The target is a tRNA nuclease CdiA C-terminal domain-containing protein from Dysgonomonas.

Target sequence: MEDIKCECSELISYPLIVLEEQKSKIVFENKNRIEINKITVDGCQITDERPRCDYLLIKVDENTEYFVELKGHDINRALEQIEATIPRLSKDMRQQKKYCFIISVRTPMSSTQIQNIAKSYKKKYNAELIMKSSPGSHTL

Starting minibinder sequence: NPKSEKINKILDQAIDIIQFIQKNPEKLSPEEKLKKLQGAAALIKKYQRDSKDDDDDDDDDEKRELARNLAAYIEDELEKLQ

Co-folded model of the target and the binder:
């Protein structure tokens, strides 16, 4: 997998980590101030023509990976962006514990479609797929 | 839902203020930081009032919890400025 560029990586421990793109937001709540490696993926780590998500957060101690896509009004495109990023940047595409976030204004998929995709993510990537409206939140 | 969008914009505004403070630590005097934190606190109180309509949706519970955590963060930051 590709090495993380140091200019795209920031080691942070803020109690509130805000990620934003195009008016979509997610707040990662980090009350215990654990160390997080924040990677700016879109426009920094990945600059070629291939799909990619916006951000990757990594819990330094556990290596848990958080792939974040902030403009999910086209859910199929957002899934494509996350699925293209994982094999390039995950420590282990199959085994590393992951969370995949899609933050959207609305979700046109049925709950059955979402559940089936989420089952596939657990099997293929060891990943929890999480869809939220903006502003979203998650506790680290 | 236009009502939820309007209410959620209040929460967005509070988050924007917090993010601005975090991104610009050397640009704000303690007095300016105090005023911005007080403004963010007022927005969170407004969000909490406006989002309290009856059992609108359990899915909004996460946003109300976020508002509580933002309020707690702001109180901690305000104490540091004393």
């Amino acid at each position: 997998m590709e090495d993380i560029k140091c200019e795209c990586s920031e080691l942070i421990s803020y109690p509130l980590i805000v990620l934003e793109e195009q008016k979509s937001k997610i707040v990662f709540e980090n009350k215990n101030r654990i160390e997080i490696n924040k990677i700016t993926v879109d426009g920094c780590q990945i600059t070629d023509e291939r799909p990619r998500c916006d951000y990757l957060l990594i819990k330094v101690d556990e290596n848990t990976e958080y792939f974040v896509e902030l403009k999910g009004h086209d859910i199929n495109r957002a899934l494509e962006q996350i699925e293209a990023t994982i094999p390039r940047l995950s420590k282990d595409m199959r085994q590393q514990k992951k969370y995949c976030f899609i933050i959207s204004v609305r979700t046109p998929m049925s709950s059955t479609q979402i559940q089936n995709i989420a089952k596939s993510y657990k099997k293929k990537y060891n990943a929890e797929l999480i869809m939220k409206s903006s502003p979203g939140s998650h506790t680290l | 839902n236009p009502k939820s969008e309007k209410i959620n914009k209040i929460l967005d505004q509070a988050i924007d203020i917090i993010q601005f403070i975090q991104k610009n630590p050397e640009k704000l005097s303690p007095e300016e930081k105090l005023k911005k934190l007080q403004g963010a606190a007022a927005l969170i109180k407004k969000y909490q009032r406006d989002s309290k309509d009856d059992d609108d949706d359990d899915d909004d519970d996460e946003k109300r919890e976020l508002a509580r955590n933002l309020a707690a963060y702001i109180e901690d930051e305000l104490e540091k400025l004393q």

All structures and outcomes described here are computational predictions, and none has been tested experimentally.

The first mutant, I15W, is predicted to be strongly deleterious. Ile15, in helix 1 of the binder, lies against the target's strand residues Val18, Lys25 and Val27 and its loop residue Pro135. With tryptophan in its place, no reliable bound arrangement emerges. The indole ring is probably too large for the space between these residues, and the starting sequence remains the working design.

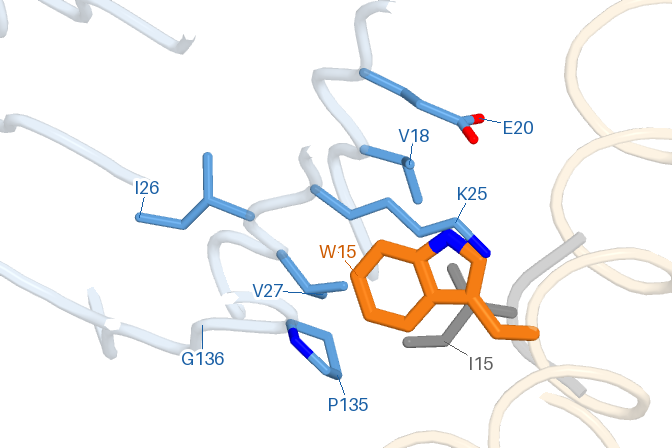
I15W near target Val18, Lys25, Val27 and Pro135, with the old side chain gray, the new one orange and target residues blue. Dashes in these pictures mark polar contacts in a single prediction; a bond that most other predictions lack is treated as absent in the text.

D12S, also in helix 1, is expected to enhance affinity. The binder's Asp12 forms a salt bridge with target Lys25, whereas the smaller, uncharged serine simply rests against that lysine. Binder Lys63 also loses a hydrogen bond to the backbone of target Pro135. These contacts do not explain the gain, although they suggest that the salt bridge is dispensable. D12S enters the working design.

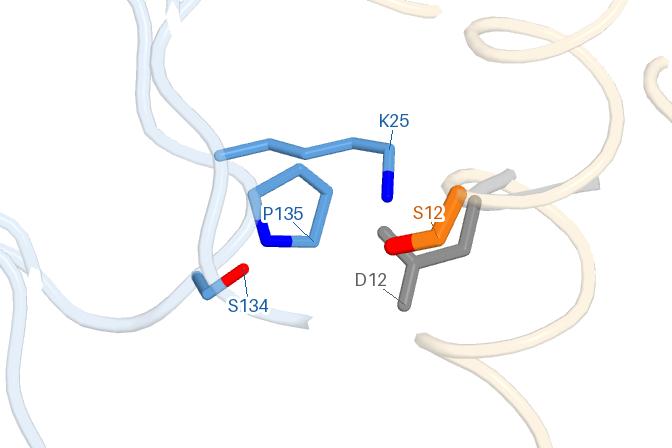
D12S with target Lys25, Ser134 and Pro135.

For K63Y, in helix 3, the predicted effect is strongly negative. The binder's Lys63 hydrogen-bonds to both the side chain and the backbone of target Ser133 and lies along Pro135. Tyrosine keeps the proline contact and bonds to its backbone, but gives up Ser133. A rigid aromatic ring may fit this loop less well than a flexible chain, and the mutation is discarded.

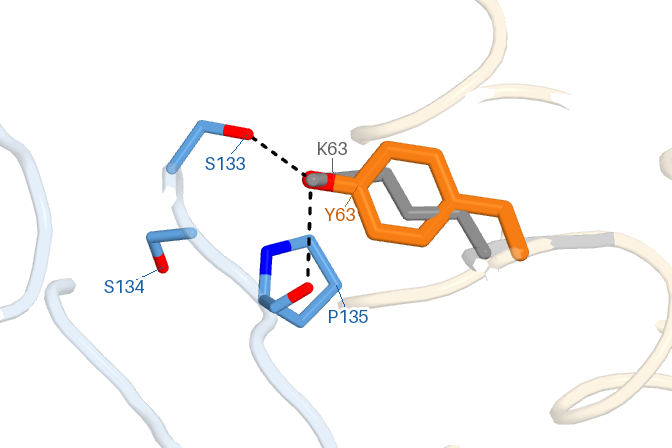
K63Y beside target Ser133, Ser134 and Pro135.

K63E is likewise expected to reduce affinity, though less severely. Glutamate only grazes target Ser134 and Pro135, so the lysine's hydrogen bonds and its nonpolar contact both disappear. A shorter side chain ending in a carboxylate is plausibly a poor partner for the proline ring. The binder keeps Lys63.

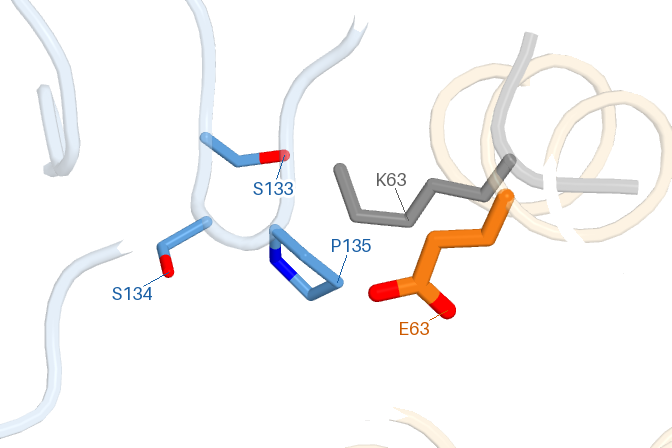
K63E beside target Ser133, Ser134 and Pro135.

The mutant I15F/Q22R/K80L is predicted to be highly deleterious. In the working design, Ile15 occupies its hydrophobic site, Gln22 touches target Tyr14 and bonds to the backbone of target Leu16, and Lys80 sits near the like-charged target Arg33. The mutant has no dependable placement on the target, so its new contacts cannot be assessed. The aromatic ring at position 15 is a suspect, given the tryptophan result, but the mutations cannot be separated and none is kept.

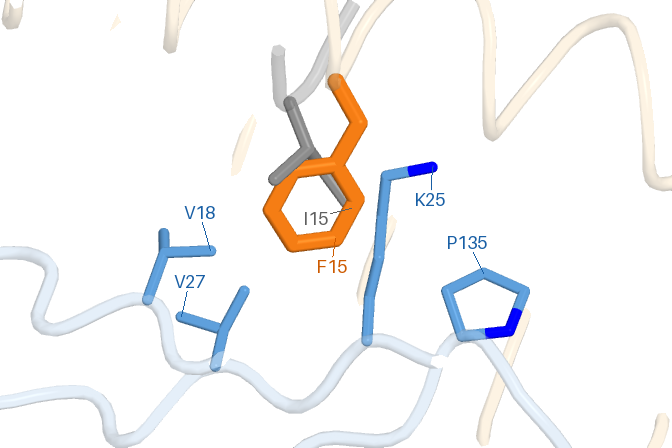
I15F among target Val18, Lys25, Val27 and Pro135.

K63L is predicted to be neutral. Leucine cannot hydrogen-bond to target Ser133, but it preserves the contact with Pro135. Helix 1 adjusts as well: binder Ser12 now hydrogen-bonds to target Lys25 and binder Ile18 meets target Leu16, while binder Leu11 leaves Pro135 and Ile15 leaves Lys25. The bonds from position 63 to Ser133 therefore appear replaceable, and their loss alone is unlikely to account for the tyrosine and glutamate results. An aliphatic chain against the proline may matter more. With no gain, the working design is unchanged.

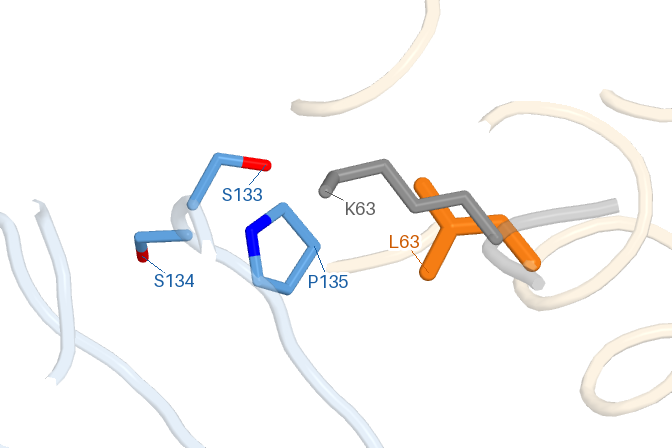
K63L beside target Ser133, Ser134 and Pro135.

Little change in affinity is expected from I18N/Q22E/D59E. In helix 1, Asn18 loses the isoleucine's marginal contact with target Leu16, and Glu22 only brushes that residue, giving up the glutamine's backbone hydrogen bond and its contact with target Tyr14. In helix 3, the longer Glu59 reaches target Lys132 and hydrogen-bonds to Ser133, which the aspartate scarcely contacts. Gains and losses may cancel, or each may be small. The mutant is not adopted.

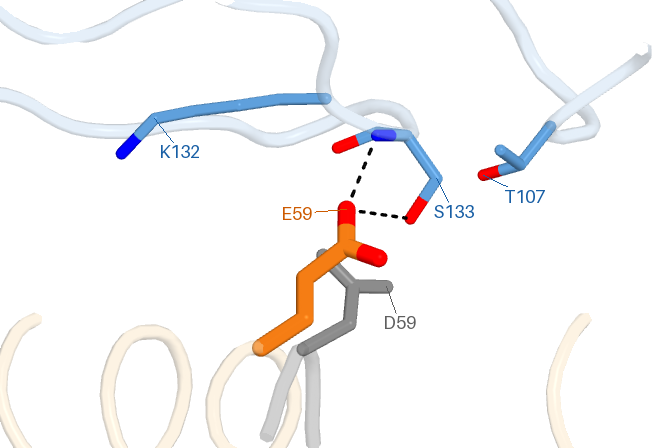
D59E near target Thr107, Lys132 and Ser133.

S12I/D16W/Q22M has a large negative predicted effect. Binder Ile12 lies against target Lys25 and Pro135, and Met22 against target Pro15 and Leu16, so helix 1 gains nonpolar contacts. However, methionine cannot reproduce the glutamine's bond to the Leu16 backbone, and Trp16 finds no lasting partner, whereas the binder's Asp16 forms a salt bridge with Lys25. The lost polar interactions may outweigh the added packing, although no single mutation can be blamed. All three are dropped.

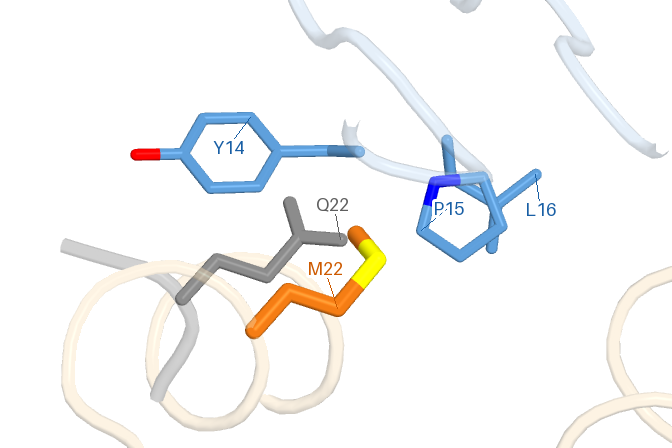
Q22M with target Tyr14, Pro15 and Leu16.

I15M is predicted to be deleterious. Methionine still reaches target Lys25, Val27 and Pro135 but no longer touches Val18. New contacts from binder Ile18 to target Leu16, and from binder Gln19 to the Val18 backbone, do not compensate. Since methionine is hydrophobic and similar in size, the site appears to select for the branched shape of isoleucine, which is retained.

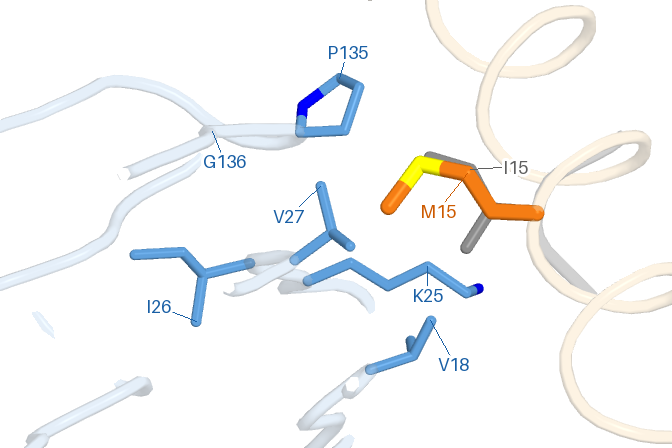
I15M among target Val18, Lys25, Val27 and Pro135.

A sharp reduction in affinity is expected for L11F/I15Y/L66I. Binder Phe11 maintains the leucine's contact with target Pro135, but Tyr15 loses the proline while keeping Val18, Lys25 and Val27. In helix 3, Ile66 touches target Ser137 without reaching Val27 as leucine does, and Lys63 loses its bonds to target Ser133. The added rings and the altered branching probably disturb the fit of both helices together, and the mutant is set aside.

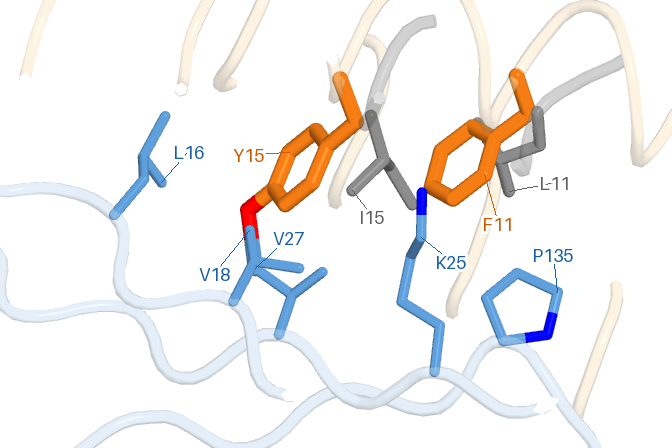
I15Y and L11F with target Leu16, Val18, Lys25, Val27 and Pro135.

On its own, D59E is predicted to be neutral. The extra methylene again lets the binder's glutamate hydrogen-bond to the side chain and backbone of target Ser133. Meanwhile, binder Lys63 trades its packing against target Pro135 for a bond to that residue's backbone. As with K63L, the outcome seems insensitive to hydrogen bonding at Ser133. The result also suggests that I18N and Q22E together cost little in the earlier mutant. Asp59 stays.

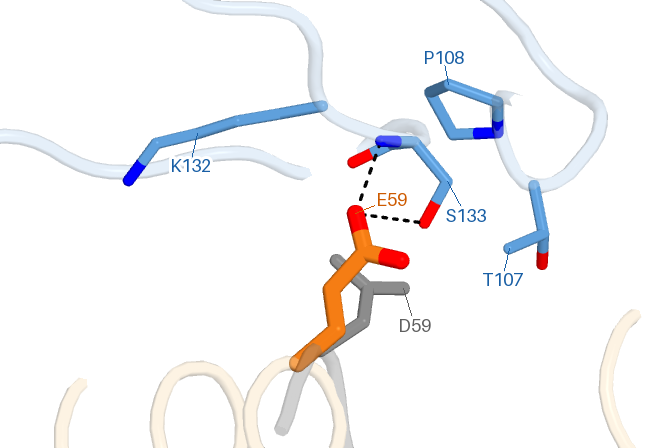
D59E near target Thr107, Pro108, Lys132 and Ser133.

The mutant D57N/E65R/Y73F is predicted to be beneficial. Binder position 57, in a loop, has no persistent target contact before or after. In helix 3, Glu65 also lacks a partner, but Arg65 forms a salt bridge with target Glu29, and the neighboring Leu66 now touches that glutamate too. Phe73 covers target Pro15 and Leu16 just as tyrosine does, so the hydroxyl seems unnecessary on this nonpolar patch. Binder Ser12 shifts to hydrogen-bonding with target Lys25. The new charge pair is a plausible source of the gain, but it is not tested alone. All three mutations join the working design.

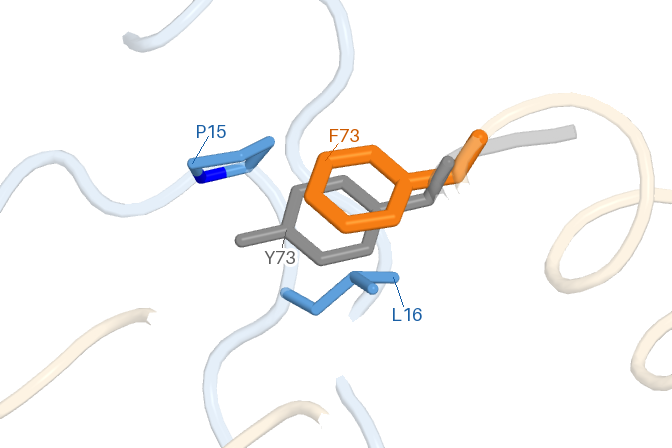
Y73F against target Pro15 and Leu16.

The predicted effect of I15F/D16R/Q19W is strongly negative. Of the target residues that isoleucine contacts, Phe15 retains only Val27. Binder Arg16 reverses the local electrostatics, pairing with target Glu20 but facing the like charge of Lys25, which is the aspartate's partner. Trp19 lies against target Val18, as glutamine does. The eroded packing at position 15 is consistent with the other aromatic substitutions there, though the charge reversal may contribute. The working design takes none of these mutations.

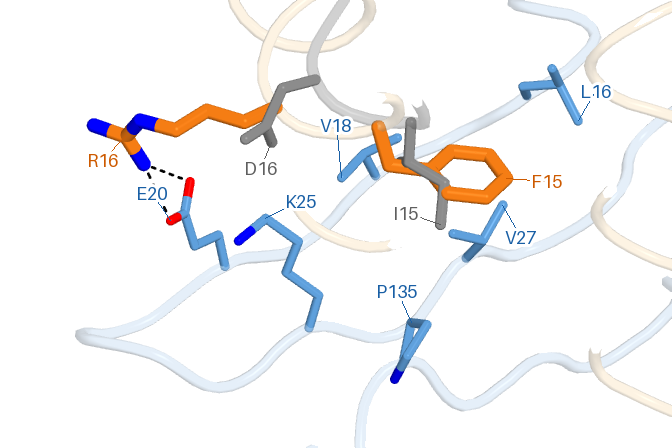
I15F and D16R with target Val18, Glu20, Lys25, Val27 and Pro135.

I15N/E62F/L66F is also expected to reduce affinity greatly. The polar Asn15 keeps only a faint contact with target Val18, and the binder shifts on the target. Phe62 gives up the glutamate's salt bridge with target Lys132 and spreads over Lys25, Val27, Pro135, Gly136 and Ser137. Phe66 meets target Val18 and Val27, leaving Glu29 and Ser137, and binder Asn8 and Leu11 withdraw from Pro135. The rings of helix 3 thus take over much of the surface vacated by Ile15, but this extensive contact apparently cannot replace the original fit. The mutant is rejected.

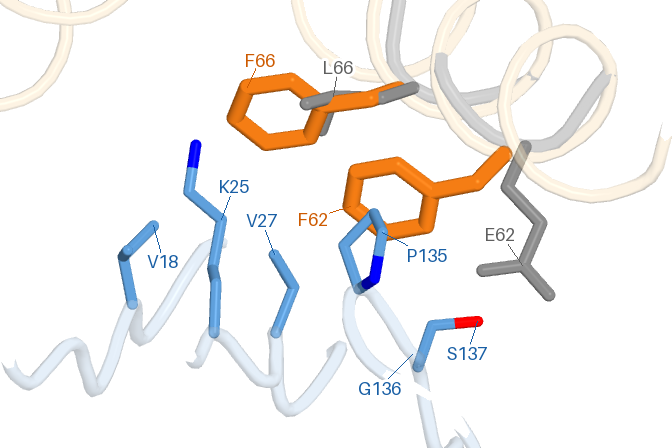
E62F and L66F with target Val18, Lys25, Val27, Pro135 and Ser137, the old binder being superimposed on the new pose.

For L11M/K23L/K63V, the predicted effect is negative. Binder Leu23, in helix 1, keeps the lysine's contact with target Tyr14 and removes a positive charge near target Lys38. However, Met11 and Val63 both fall almost out of contact with target Pro135, and the short valine cannot bond to Ser133. Binder Asp59 also loses its bond to Ser133, and Arg65 its salt bridge with target Glu29. Weaker coverage of the proline is a reasonable explanation, since leucine at position 63 maintains that contact and is tolerated. These mutations are not carried forward.

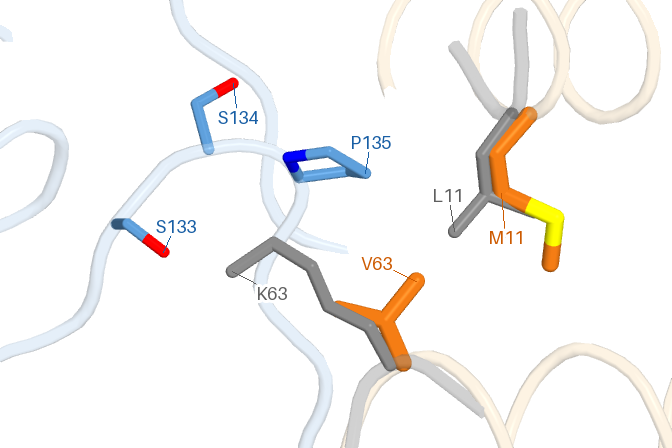
K63V and L11M beside target Ser133, Ser134 and Pro135.

K23V/D60N/N69A is expected to enhance affinity. Binder Val23 rests on target Tyr14 without the lysine's repulsion from target Lys38. In helix 3, position 60 has no stable target contact as either residue, and Ala69 gives up the asparagine's hydrogen bond to target Glu29. Binder Arg65 keeps its salt bridge with Glu29 and adds a bond to target Ser137, while binder Lys63 regains its bond to the Pro135 backbone. Relief of the repulsion may help, but Leu23 offers the same relief in a mutant that fares worse, so the credit remains with the combination. All three mutations are adopted.

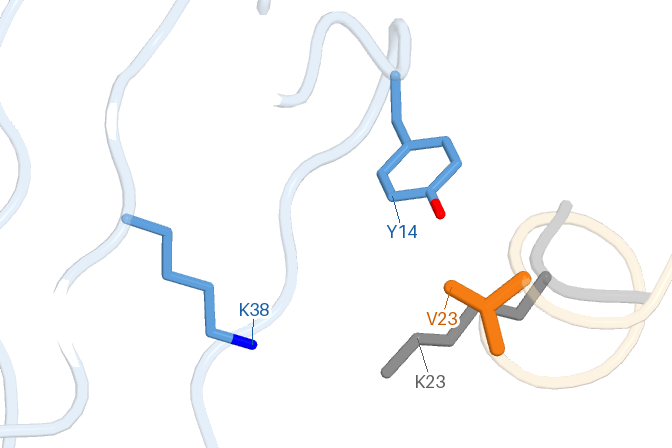
K23V with target Tyr14 and Lys38.

The resulting design, D12S/K23V/D57N/D60N/E65R/N69A/Y73F, is the best overall. It is predicted to bind far better than the starting sequence, and its interface is modelled with confidence.

Final sequence: NPKSEKINKILSQAIDIIQFIQVNPEKLSPEEKLKKLQGAAALIKKYQRDSKDDDDNDDNDEKRRLARALAAFIEDELEKLQ

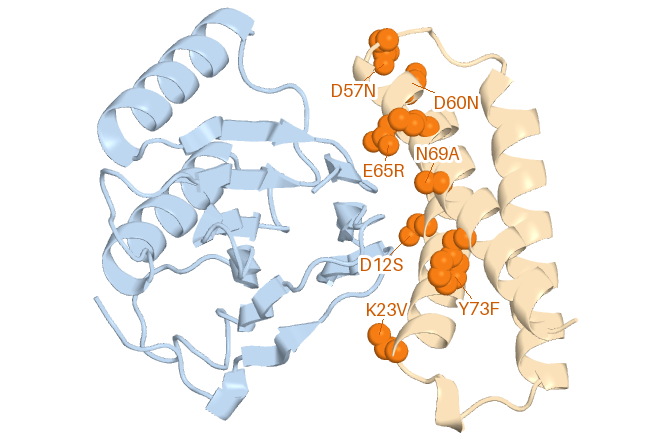
The final complex, with the target pale blue, the binder pale orange and side chains that differ from the start as orange spheres.

The predictions favor a binder that holds helices 1 and 3 against the target with closely fitted aliphatic side chains. The clearest requirement is isoleucine at position 15, between target Val18, Lys25, Val27 and Pro135. Methionine is predicted to weaken binding there, and every mutant carrying an aromatic residue or asparagine at that position fares much worse. Position 63 favors lysine or leucine against Pro135 and disfavors tyrosine and glutamate. Leu11 and Leu66 complete this packing, although their replacements are tested only in combination.

Around this core, the predictions favor a small, uncharged serine at position 12 beside target Lys25. With less certainty about individual contributions, they support Arg65 opposite target Glu29, Val23 on target Tyr14, and Phe73 over target Pro15 and Leu16. The best design also preserves the salt bridges from Asp16 to target Lys25 and from Glu62 to target Lys132. Extra hydrogen bonds to target Ser133 bring no predicted benefit, and the changes most consistently disfavored are those that crowd the Val18, Val27 and Pro135 surface with aromatic rings.